Designing a minibinder against bacterial ribonuclease HII

The target is bacterial ribonuclease HII, an enzyme that cuts the RNA strand of RNA-DNA hybrids. The site spans helices and loops on its surface and mixes nonpolar side chains with polar and charged ones.

Target sequence: MHQASLSQEKFLWEKGMRLICGIDEVGRGALAGPLVVGAVVFPPFSKPIGGITDSKLLTAKKRRGLAEKIRLQAQAFAFGEIAPQIIDCKGIVFAFQAAARQAIRNLSLEPGFFLIDAFPLKYIPARKQKAIIKGDRQVYSIAAASIMAKVYRDELMEKLDERYPQYRWYNNKGYGTKIHREVIRERGPSLHHRMTFLGKMI

Starting binder, 71 residues: MTIEEEEFRNLLKVLLIYYLFAPKSTSKEKKERIKKYAIILIEVHMKKISPKSEQYKILSKLKEFFEKLLQ

Predicted structure:
């Protein structure tokens, strides 16, 4: 398993930029639950935690363990979440931009530069951001944001499972497993479903 | 607050989002889909509560509202 590198952050720290924020999203393809964006800032010249990589490549147990280590190392971290109904009305591209803005606003500090997985933020000047394809595998702070967001969203879906056990969200995290789709067809969707994603199931 | 009351309030918030975020620039097709989604969610919730309840009566009126919204 490849580990994400601090090379991007070190380059920026060496240039005197102190507050570098990694950004990644989780839940883009789910049928239910919010889109979540994580934002993470590490102290300048932090040493890497071993095993930081794309959150989807980690077991749930390993992901939770790394999330705890990230919480202790990070100078700041925050989340943004956008409800399924906003996704329905405004689309997934808008939802990503909005969730990221929330995450940034929820930070206790103001980052000077952003390292973002794949797609740039429209409201951040180009000189203050870098969008990196597969950044969640390559860039330490993006990978850390990925892990934090995944743990955060998984816990939200596990809590929702207590209220809506029929959809099996504890295991599928709102994603479209066969059973999840069957329950939607048989029992209908919930207020937590992204109705635009459901097609002929409704 | 009871679980039923919390669910009702959450449904109202969802319906409000659908009402507010279907702007004039939204295509007719998308507006029809949003109306359909609101009605589906109202109907699912109404099946879970007493037809005699105030919540049911309110949702029945909201269903009518969404049915007429884009006429």
């Amino acid at each position: 398993m490849h580990q994400a590198s601090l090379s991007q952050e070190k380059f920026l720290w060496e240039k005197g930029m102190r507050l570098i924020c990694g950004i990644d999203e989780v839940g883009r393809g789910a049928l239910a639950g919010p889109l979540v964006v994580g934002a993470v800032v590490f102290p300048p010249f932090s040493k890497p935690i071993g095993g930081i990589t794309d959150s989807k490549l980690l077991t749930a147990k390993k992901r939770r363990g790394l999330a705890e280590k990230i919480r202790l190392q990070a100078q700041a971290f925050a989340f943004g979440e956008i409800a399924p109904q906003i996704i329905d009305c405004k689309g997934i591209v808008f939802a990503f931009q909005a969730a990221a803005r929330q995450a940034i606003r929820n930070l206790s500090l103001e980052p000077g530069f952003f390292l973002i997985d794949a797609f740039p933020l429209k409201y951040i000047p180009a000189r203050k951001q870098k969008a990196i394809i597969k950044g969640d595998r390559q860039v330490y702070s993006i990978a850390a944001a990925s892990i934090m967001a995944k743990v955060y969203r998984d816990e939200l879906m596990e809590k929702l499972d207590e209220r809506y056990p029929q959809y099996r969200w504890y295991n599928n995290k709102g994603y479209g497993t066969k059973i999840h789709r069957e329950v939607i067809r048989e029992r209908g969707p919930s207020l937590h479903h992204r109705m635009t994603f459901l097609g002929k199931m409704i | 607050m009871t679980i039923e009351e919390e669910e009702f309030r959450n449904l109202l918030k969802v319906l409000l989002i659908y009402y507010l975020f279907a702007p004039k620039s939204t295509s007719k097709e998308k507006k029809e889909r949003i109306k359909k989604y609101a009605i589906i969610l109202i109907e699912v919730h109404m099946k879970k509560i007493s037809p005699k309840s105030e919540q049911y009566k309110i949702l029945s009126k909201l269903k009518e509202f969404f049915e007429k919204l884009l006429q």

Nothing here is measured in a laboratory: structures and binding outcomes alike are computed predictions. Each step mutates the incumbent, meaning the best design so far, and is judged against it.

Step 1. The binder's Y37, in helix 2, rests on target M195, T196 and I202, while its H45 has no stable partner. If we introduce Y to F at position 37 and H to Y at position 45, does binding go down? Result: Yes, predicted binding drops sharply, and the incumbent stays. The variant cannot be placed reliably on the target, and this pair alone cannot show which mutation is responsible.

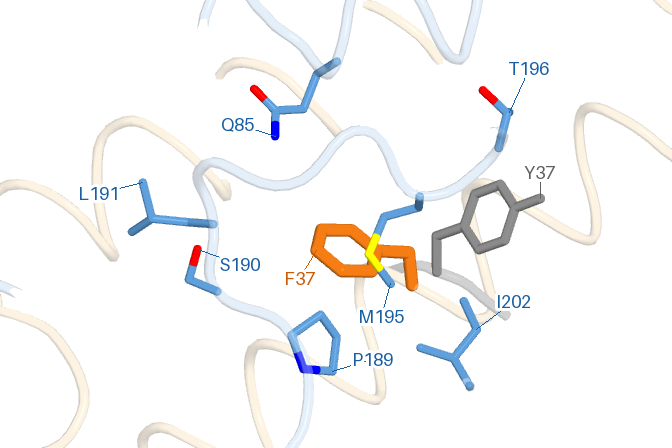
Y37F overlaid on the incumbent's pose, with the old side chain gray, the new one orange and target residues, including M195, T196 and I202, blue. Only one of the repeated predictions is pictured each time, with dashes for its possible hydrogen bonds; the discussion ignores those that don't recur across predictions.

Step 2. In binder helix 2, I34 lies against target D88 and C89, and V44 grazes P189. Are I to V at position 34 and V to E at position 44 bad news for binding? Result: Yes, predicted binding suffers badly, and both are dropped. No convincing complex emerges. A shorter side chain may loosen the packing at C89, or a charge may sit poorly beside nonpolar P189.

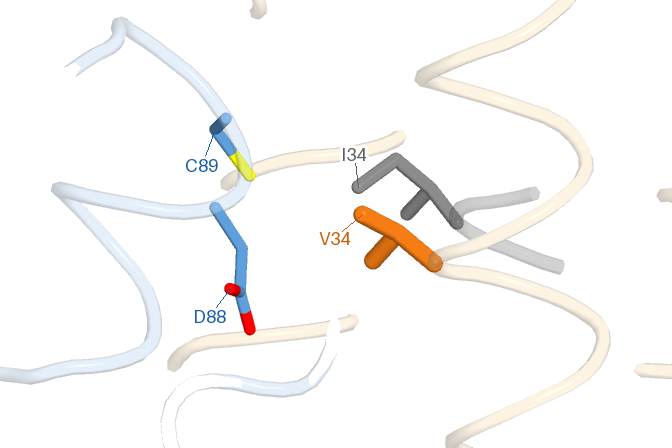
I34V overlaid on the incumbent's pose, beside target D88 and C89.

Step 3. The binder's E7, in helix 1, hydrogen-bonds to target Y164, and V44 only brushes P189. Is the interaction likely to be reinforced by E to L at position 7 and V to I at position 44? Result: No, it is predicted to weaken, so neither is kept. I44 settles against target G188 and P189, and binder L11 reaches L191, but L7 merely skims R163, Y164 and L191. Losing a polar partner for this patch plausibly outweighs the added packing.

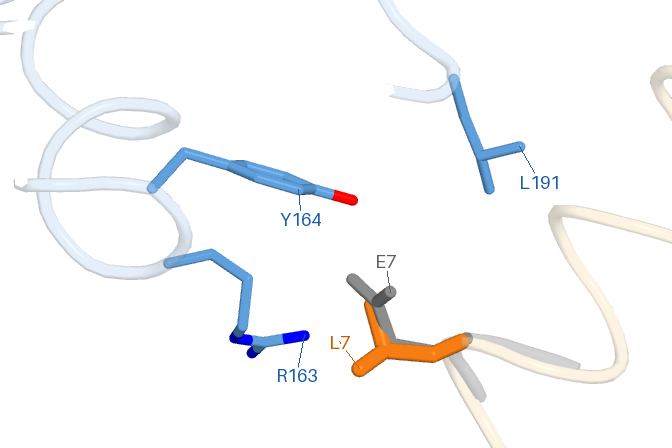
E7L beside target R163, Y164 and L191.

Step 4. F21 in binder helix 1 covers target I86, C89 and K90, and I40 in helix 2 meets P189, M195 and I202. Would F to G at position 21 and I to V at position 40 be worth keeping? Result: Not especially; modelled binding barely changes, and the incumbent stays. G21 hardly reaches C89, and V40 retains P189 and M195 but loses I202. The contacts do not explain why so much lost packing costs so little.

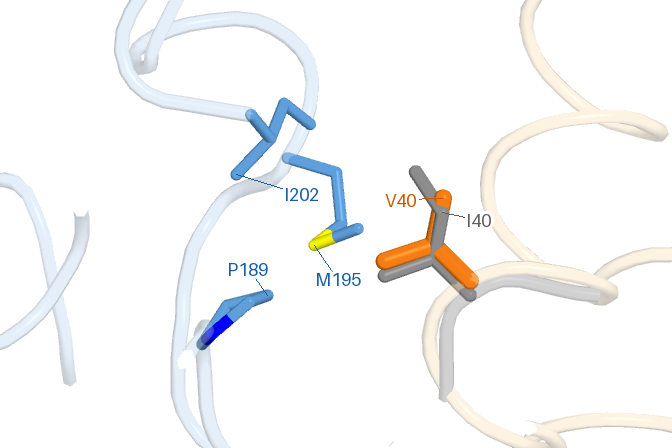
I40V beside target P189, M195 and I202.

Step 5. In binder helix 2, K30 leans on target C89 and hydrogen-bonds to its backbone, while K36 just reaches I202. Does the binder bind better with K to R at position 30 and K to M at position 36? Result: No, it is predicted to bind far worse, and both are discarded. Its placement becomes uncertain. Arginine keeps the charge but may fit poorly at C89, although the fault could equally lie at position 36.

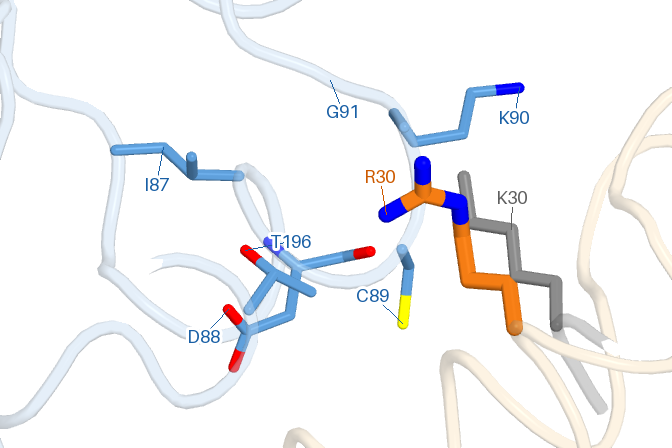
K30R overlaid on the incumbent's pose, near target D88, C89 and K90.

Step 6. The binder's V14, in helix 1, sits against target Q85 and L191. What is the call on V to A at position 14: keep, cut or indifferent? Result: Cut; computed binding worsens greatly. There is no dependable complex to inspect, but this incumbent may have too little grip elsewhere to spare valine's contact with L191.

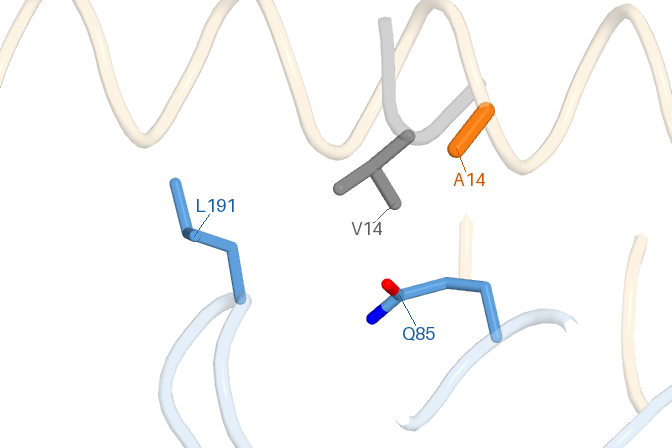
V14A overlaid on the incumbent's pose, beside target Q85 and L191.

Step 7. The binder's I3, in a loop, grazes target R163, and V14 contacts Q85 and L191. If we introduce I to L at position 3 and V to R at position 14, does binding go down? Result: Yes, it falls steeply in the prediction, and neither is kept. No clear binding arrangement is found. A long, charged arginine in a packed position is the likelier cause, though it is not tested alone.

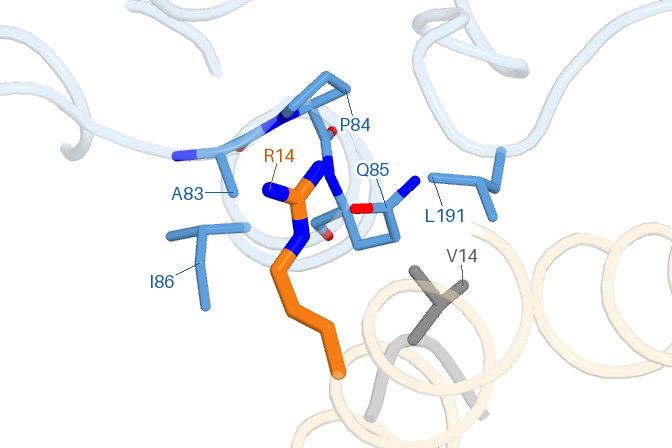
V14R overlaid on the incumbent's pose, near target Q85, I86 and L191.

Step 8. The binder's H45, in helix 2, makes no lasting contact with the target. Is H to Y at position 45, by itself, bad news for binding? Result: Yes, predicted binding suffers heavily, and the incumbent stands. The variant finds no reliable seat on the target. Since histidine has no steady contact to lose, the contacts leave this unexplained.

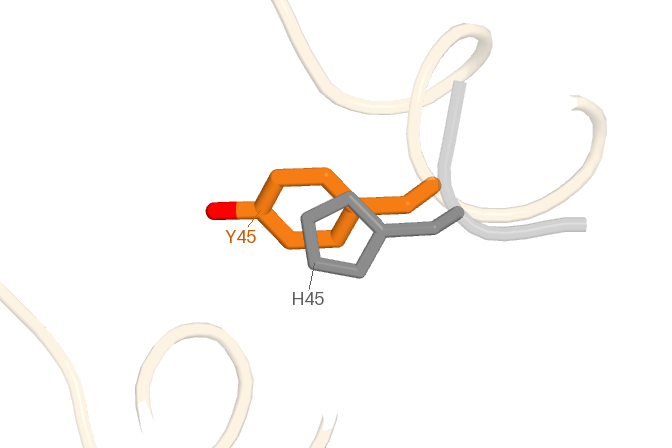
H45Y overlaid on the incumbent's pose, with no target residue near enough to draw.

Step 9. The binder's Y37 lies across target M195, T196 and I202. Is the interaction likely to be reinforced by Y to F at position 37 alone? Result: No, it is predicted to be severely undermined, and the mutation is dropped. The complex is again uncertain. Only a hydroxyl is removed, and it shows no hydrogen bond to the target, so the size of the loss has no evident cause.

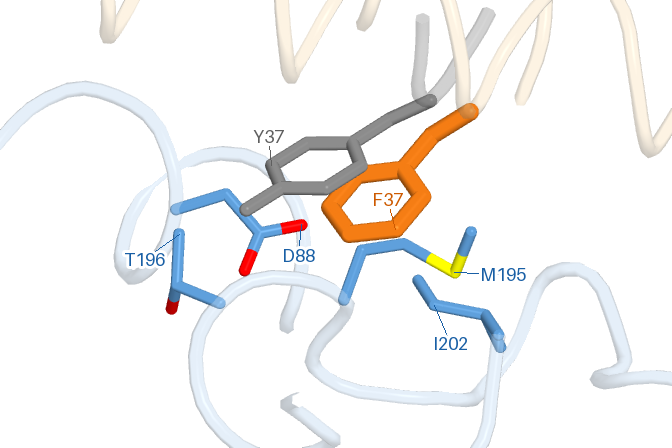
Y37F overlaid on the incumbent's pose, near target D88, M195, T196 and I202.

Step 10. The binder's K30 hydrogen-bonds to the backbone of target C89, and Y37 covers the patch around M195. Would K to Y at position 30 and Y to F at position 37 be worth keeping? Result: No, expected binding declines sharply, and the starting design remains the incumbent. No trustworthy placement emerges. Y37F alone does comparable harm, so all we learn of K30Y is that it fails to rescue it.

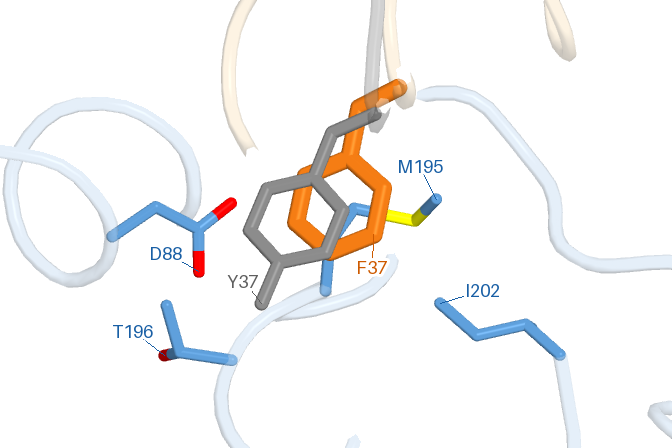
Y37F from the double mutant, overlaid on the incumbent's pose near target D88, M195, T196 and I202.

Step 11. The binder's E5, at the start of helix 1, has no regular contact with the target. Does the binder bind better with E to P at position 5? Result: Yes, better by prediction, and this becomes the incumbent. P5 has no steady target contact either, so the benefit is presumably indirect. Proline often suits the first turn of a helix and may steady this end of the binder.

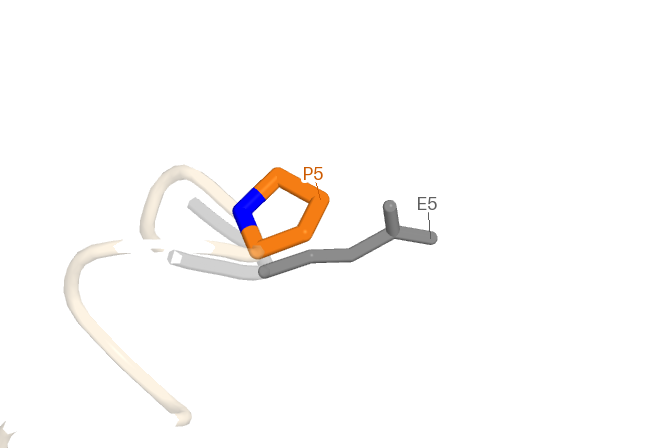
E5P, with no target residue near enough to draw.

Step 12. In the new incumbent, P23 in helix 1 has no stable target partner, and H45 lightly touches target L191. What is the call on P to I at position 23 with H to Y at position 45: keep, cut or indifferent? Result: Keep; predicted binding improves, and both join the incumbent. Y45 nestles against target S190 and L191 and hydrogen-bonds to the L191 backbone, while binder Y37 loses I202. Tyrosine's longer reach plausibly anchors this target loop. Yet H45Y is harmful in step 8, so any benefit seems to depend on P5, I23 or both, and I23 may contribute in its own right.

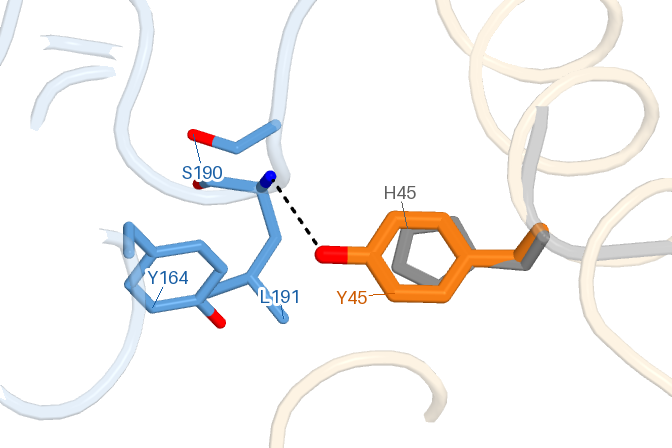
H45Y beside target Y164, S190 and L191.

Step 13. The binder's Y37 now rests on target D88, M195 and T196. If we introduce Y to H at position 37, does binding go down? Result: No, modelled binding holds steady, and the incumbent is retained. H37 keeps M195 and T196 but loses D88. Binder R33 gains contact with T196 and a hydrogen bond to the D88 backbone, and binder L11 meets L191, which may offset the smaller ring.

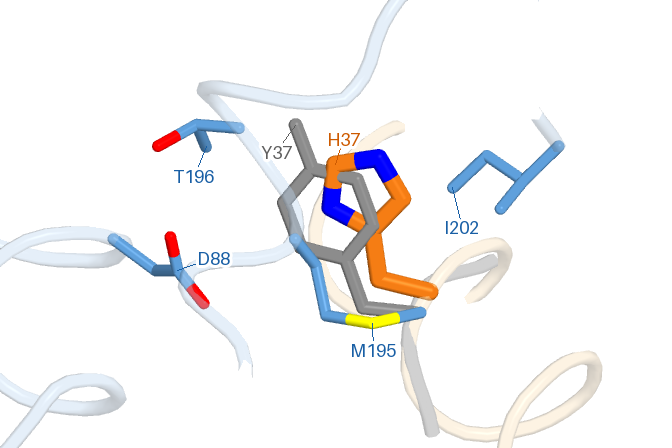
Y37H near target D88, M195, T196 and I202.

Step 14. With the binder's Y37 still against target D88, M195 and T196, is Y to F at position 37 bad news for this incumbent? Result: No, the prediction is neutral, and tyrosine stays. F37 holds M195 and T196 and trades D88 for I202. The contrast with step 9 suggests that the hydroxyl is dispensable once the binder is better supported elsewhere.

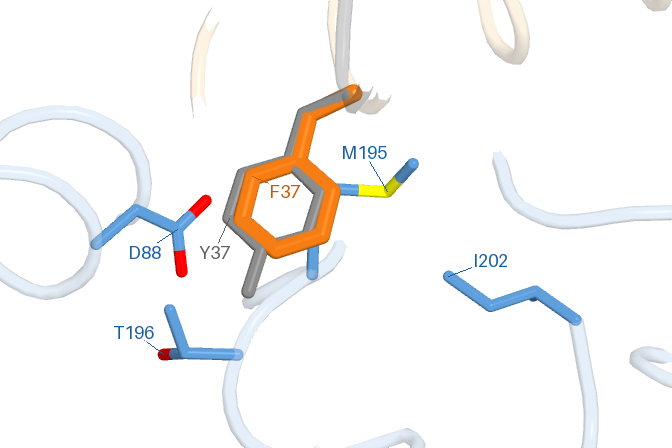
Y37F near target D88, M195, T196 and I202.

Step 15. The incumbent's R33, in helix 2, has no consistent target contact. Is the interaction likely to be reinforced by R to S at position 33? Result: No, it is predicted to stay much as it is, so R33 remains. Serine finds no steady partner either, which may explain the indifference. Elsewhere, binder Y37 swaps target D88 for I202, and binder Y45 gains a hydrogen bond to Y164.

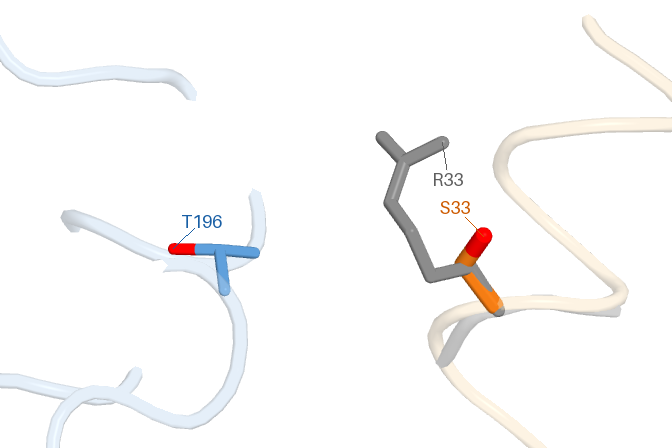
R33S near target T196.

Step 16. In binder helix 1, E6 forms a salt bridge with target R163, and E7 touches and hydrogen-bonds to Y164. Would E to D at both positions 6 and 7 be worth keeping? Result: Not especially; computed binding hardly moves, and both glutamates stay. D6 and D7 each pair with R163, and D7 gives up Y164, which binder Y45 now hydrogen-bonds. Keeping the negative charge seems to matter more here than side-chain length.

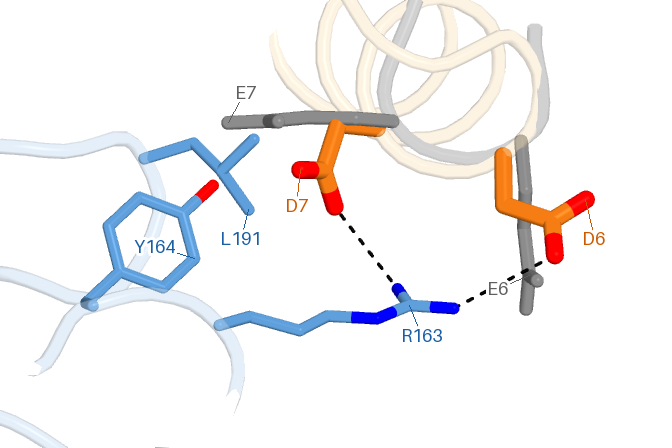
E6D and E7D near target R163, Y164 and L191.

Step 17. The binder's V14 still presses on target Q85 and L191. Does this incumbent bind better with V to A at position 14? Result: Yes, predicted binding is better, and the variant becomes the incumbent. A14 touches only Q85, while binder E7 gains packing with R163 and L191 and a salt bridge to R163. Binder F21 loses target I86, and I40 loses I202. A smaller side chain may let helix 1 settle toward R163. Unlike in step 6, Y45 is now present to hold L191, which could explain the reversal.

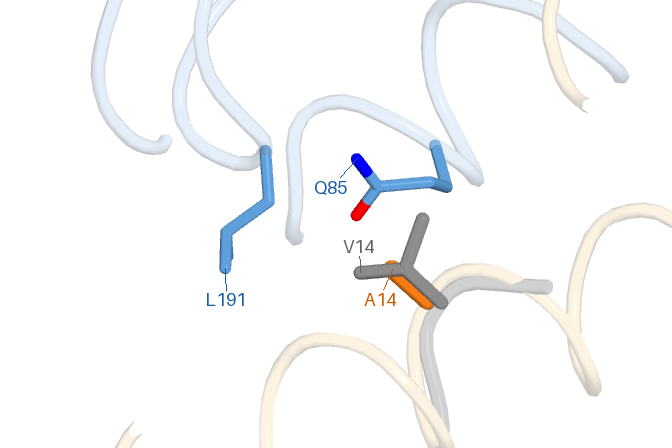
V14A beside target Q85 and L191.

The best design carries E5P, V14A, P23I and H45Y. It is predicted to bind far better than the starting design, with a confidently modelled interface.

Final binder: MTIEPEEFRNLLKALLIYYLFAIKSTSKEKKERIKKYAIILIEVYMKKISPKSEQYKILSKLKEFFEKLLQ

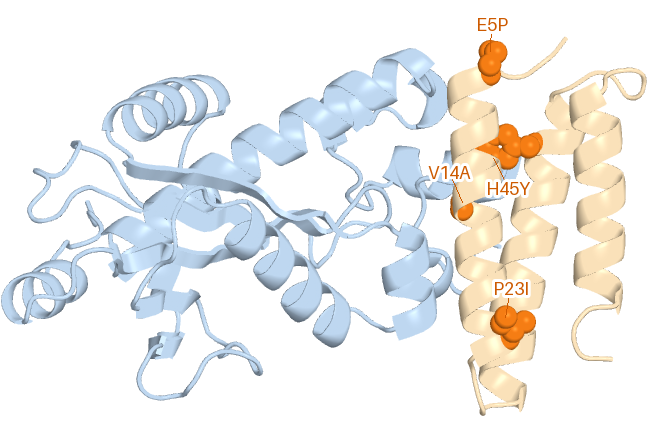
The whole final complex, with the target pale blue, the binder pale orange and the side chains that differ from the start as orange spheres.

What does this target want from a binder? The predictions favor two helices that surround target L191, using binder E7, N10, L11, L41 and Y45. On one side, they favor acidic residues facing target R163: E4 and E7 form salt bridges with it, and E7 also hydrogen-bonds to Y164 and H192. Tyrosine at position 45 adds hydrogen bonds to Y164 and the L191 backbone.

On the other side, binder A14, I17, Y18, F21 and I34 cover the target stretch from Q85 to K90 with mostly nonpolar side chains, and Y18 hydrogen-bonds to D88. A ring at position 37 and a branched nonpolar residue at position 40 cover target M195. Away from the interface, proline is favored at the start of helix 1.

The predictions discourage leucine at position 7, arginine at 14 or 30 and glutamate at 44, although each is seen only alongside another mutation. They also show how much context matters. Alanine at 14, tyrosine at 45 and phenylalanine at 37 each badly weaken predicted binding in the starting design, yet with other mutations in place the first two belong to the best design and the third is tolerated.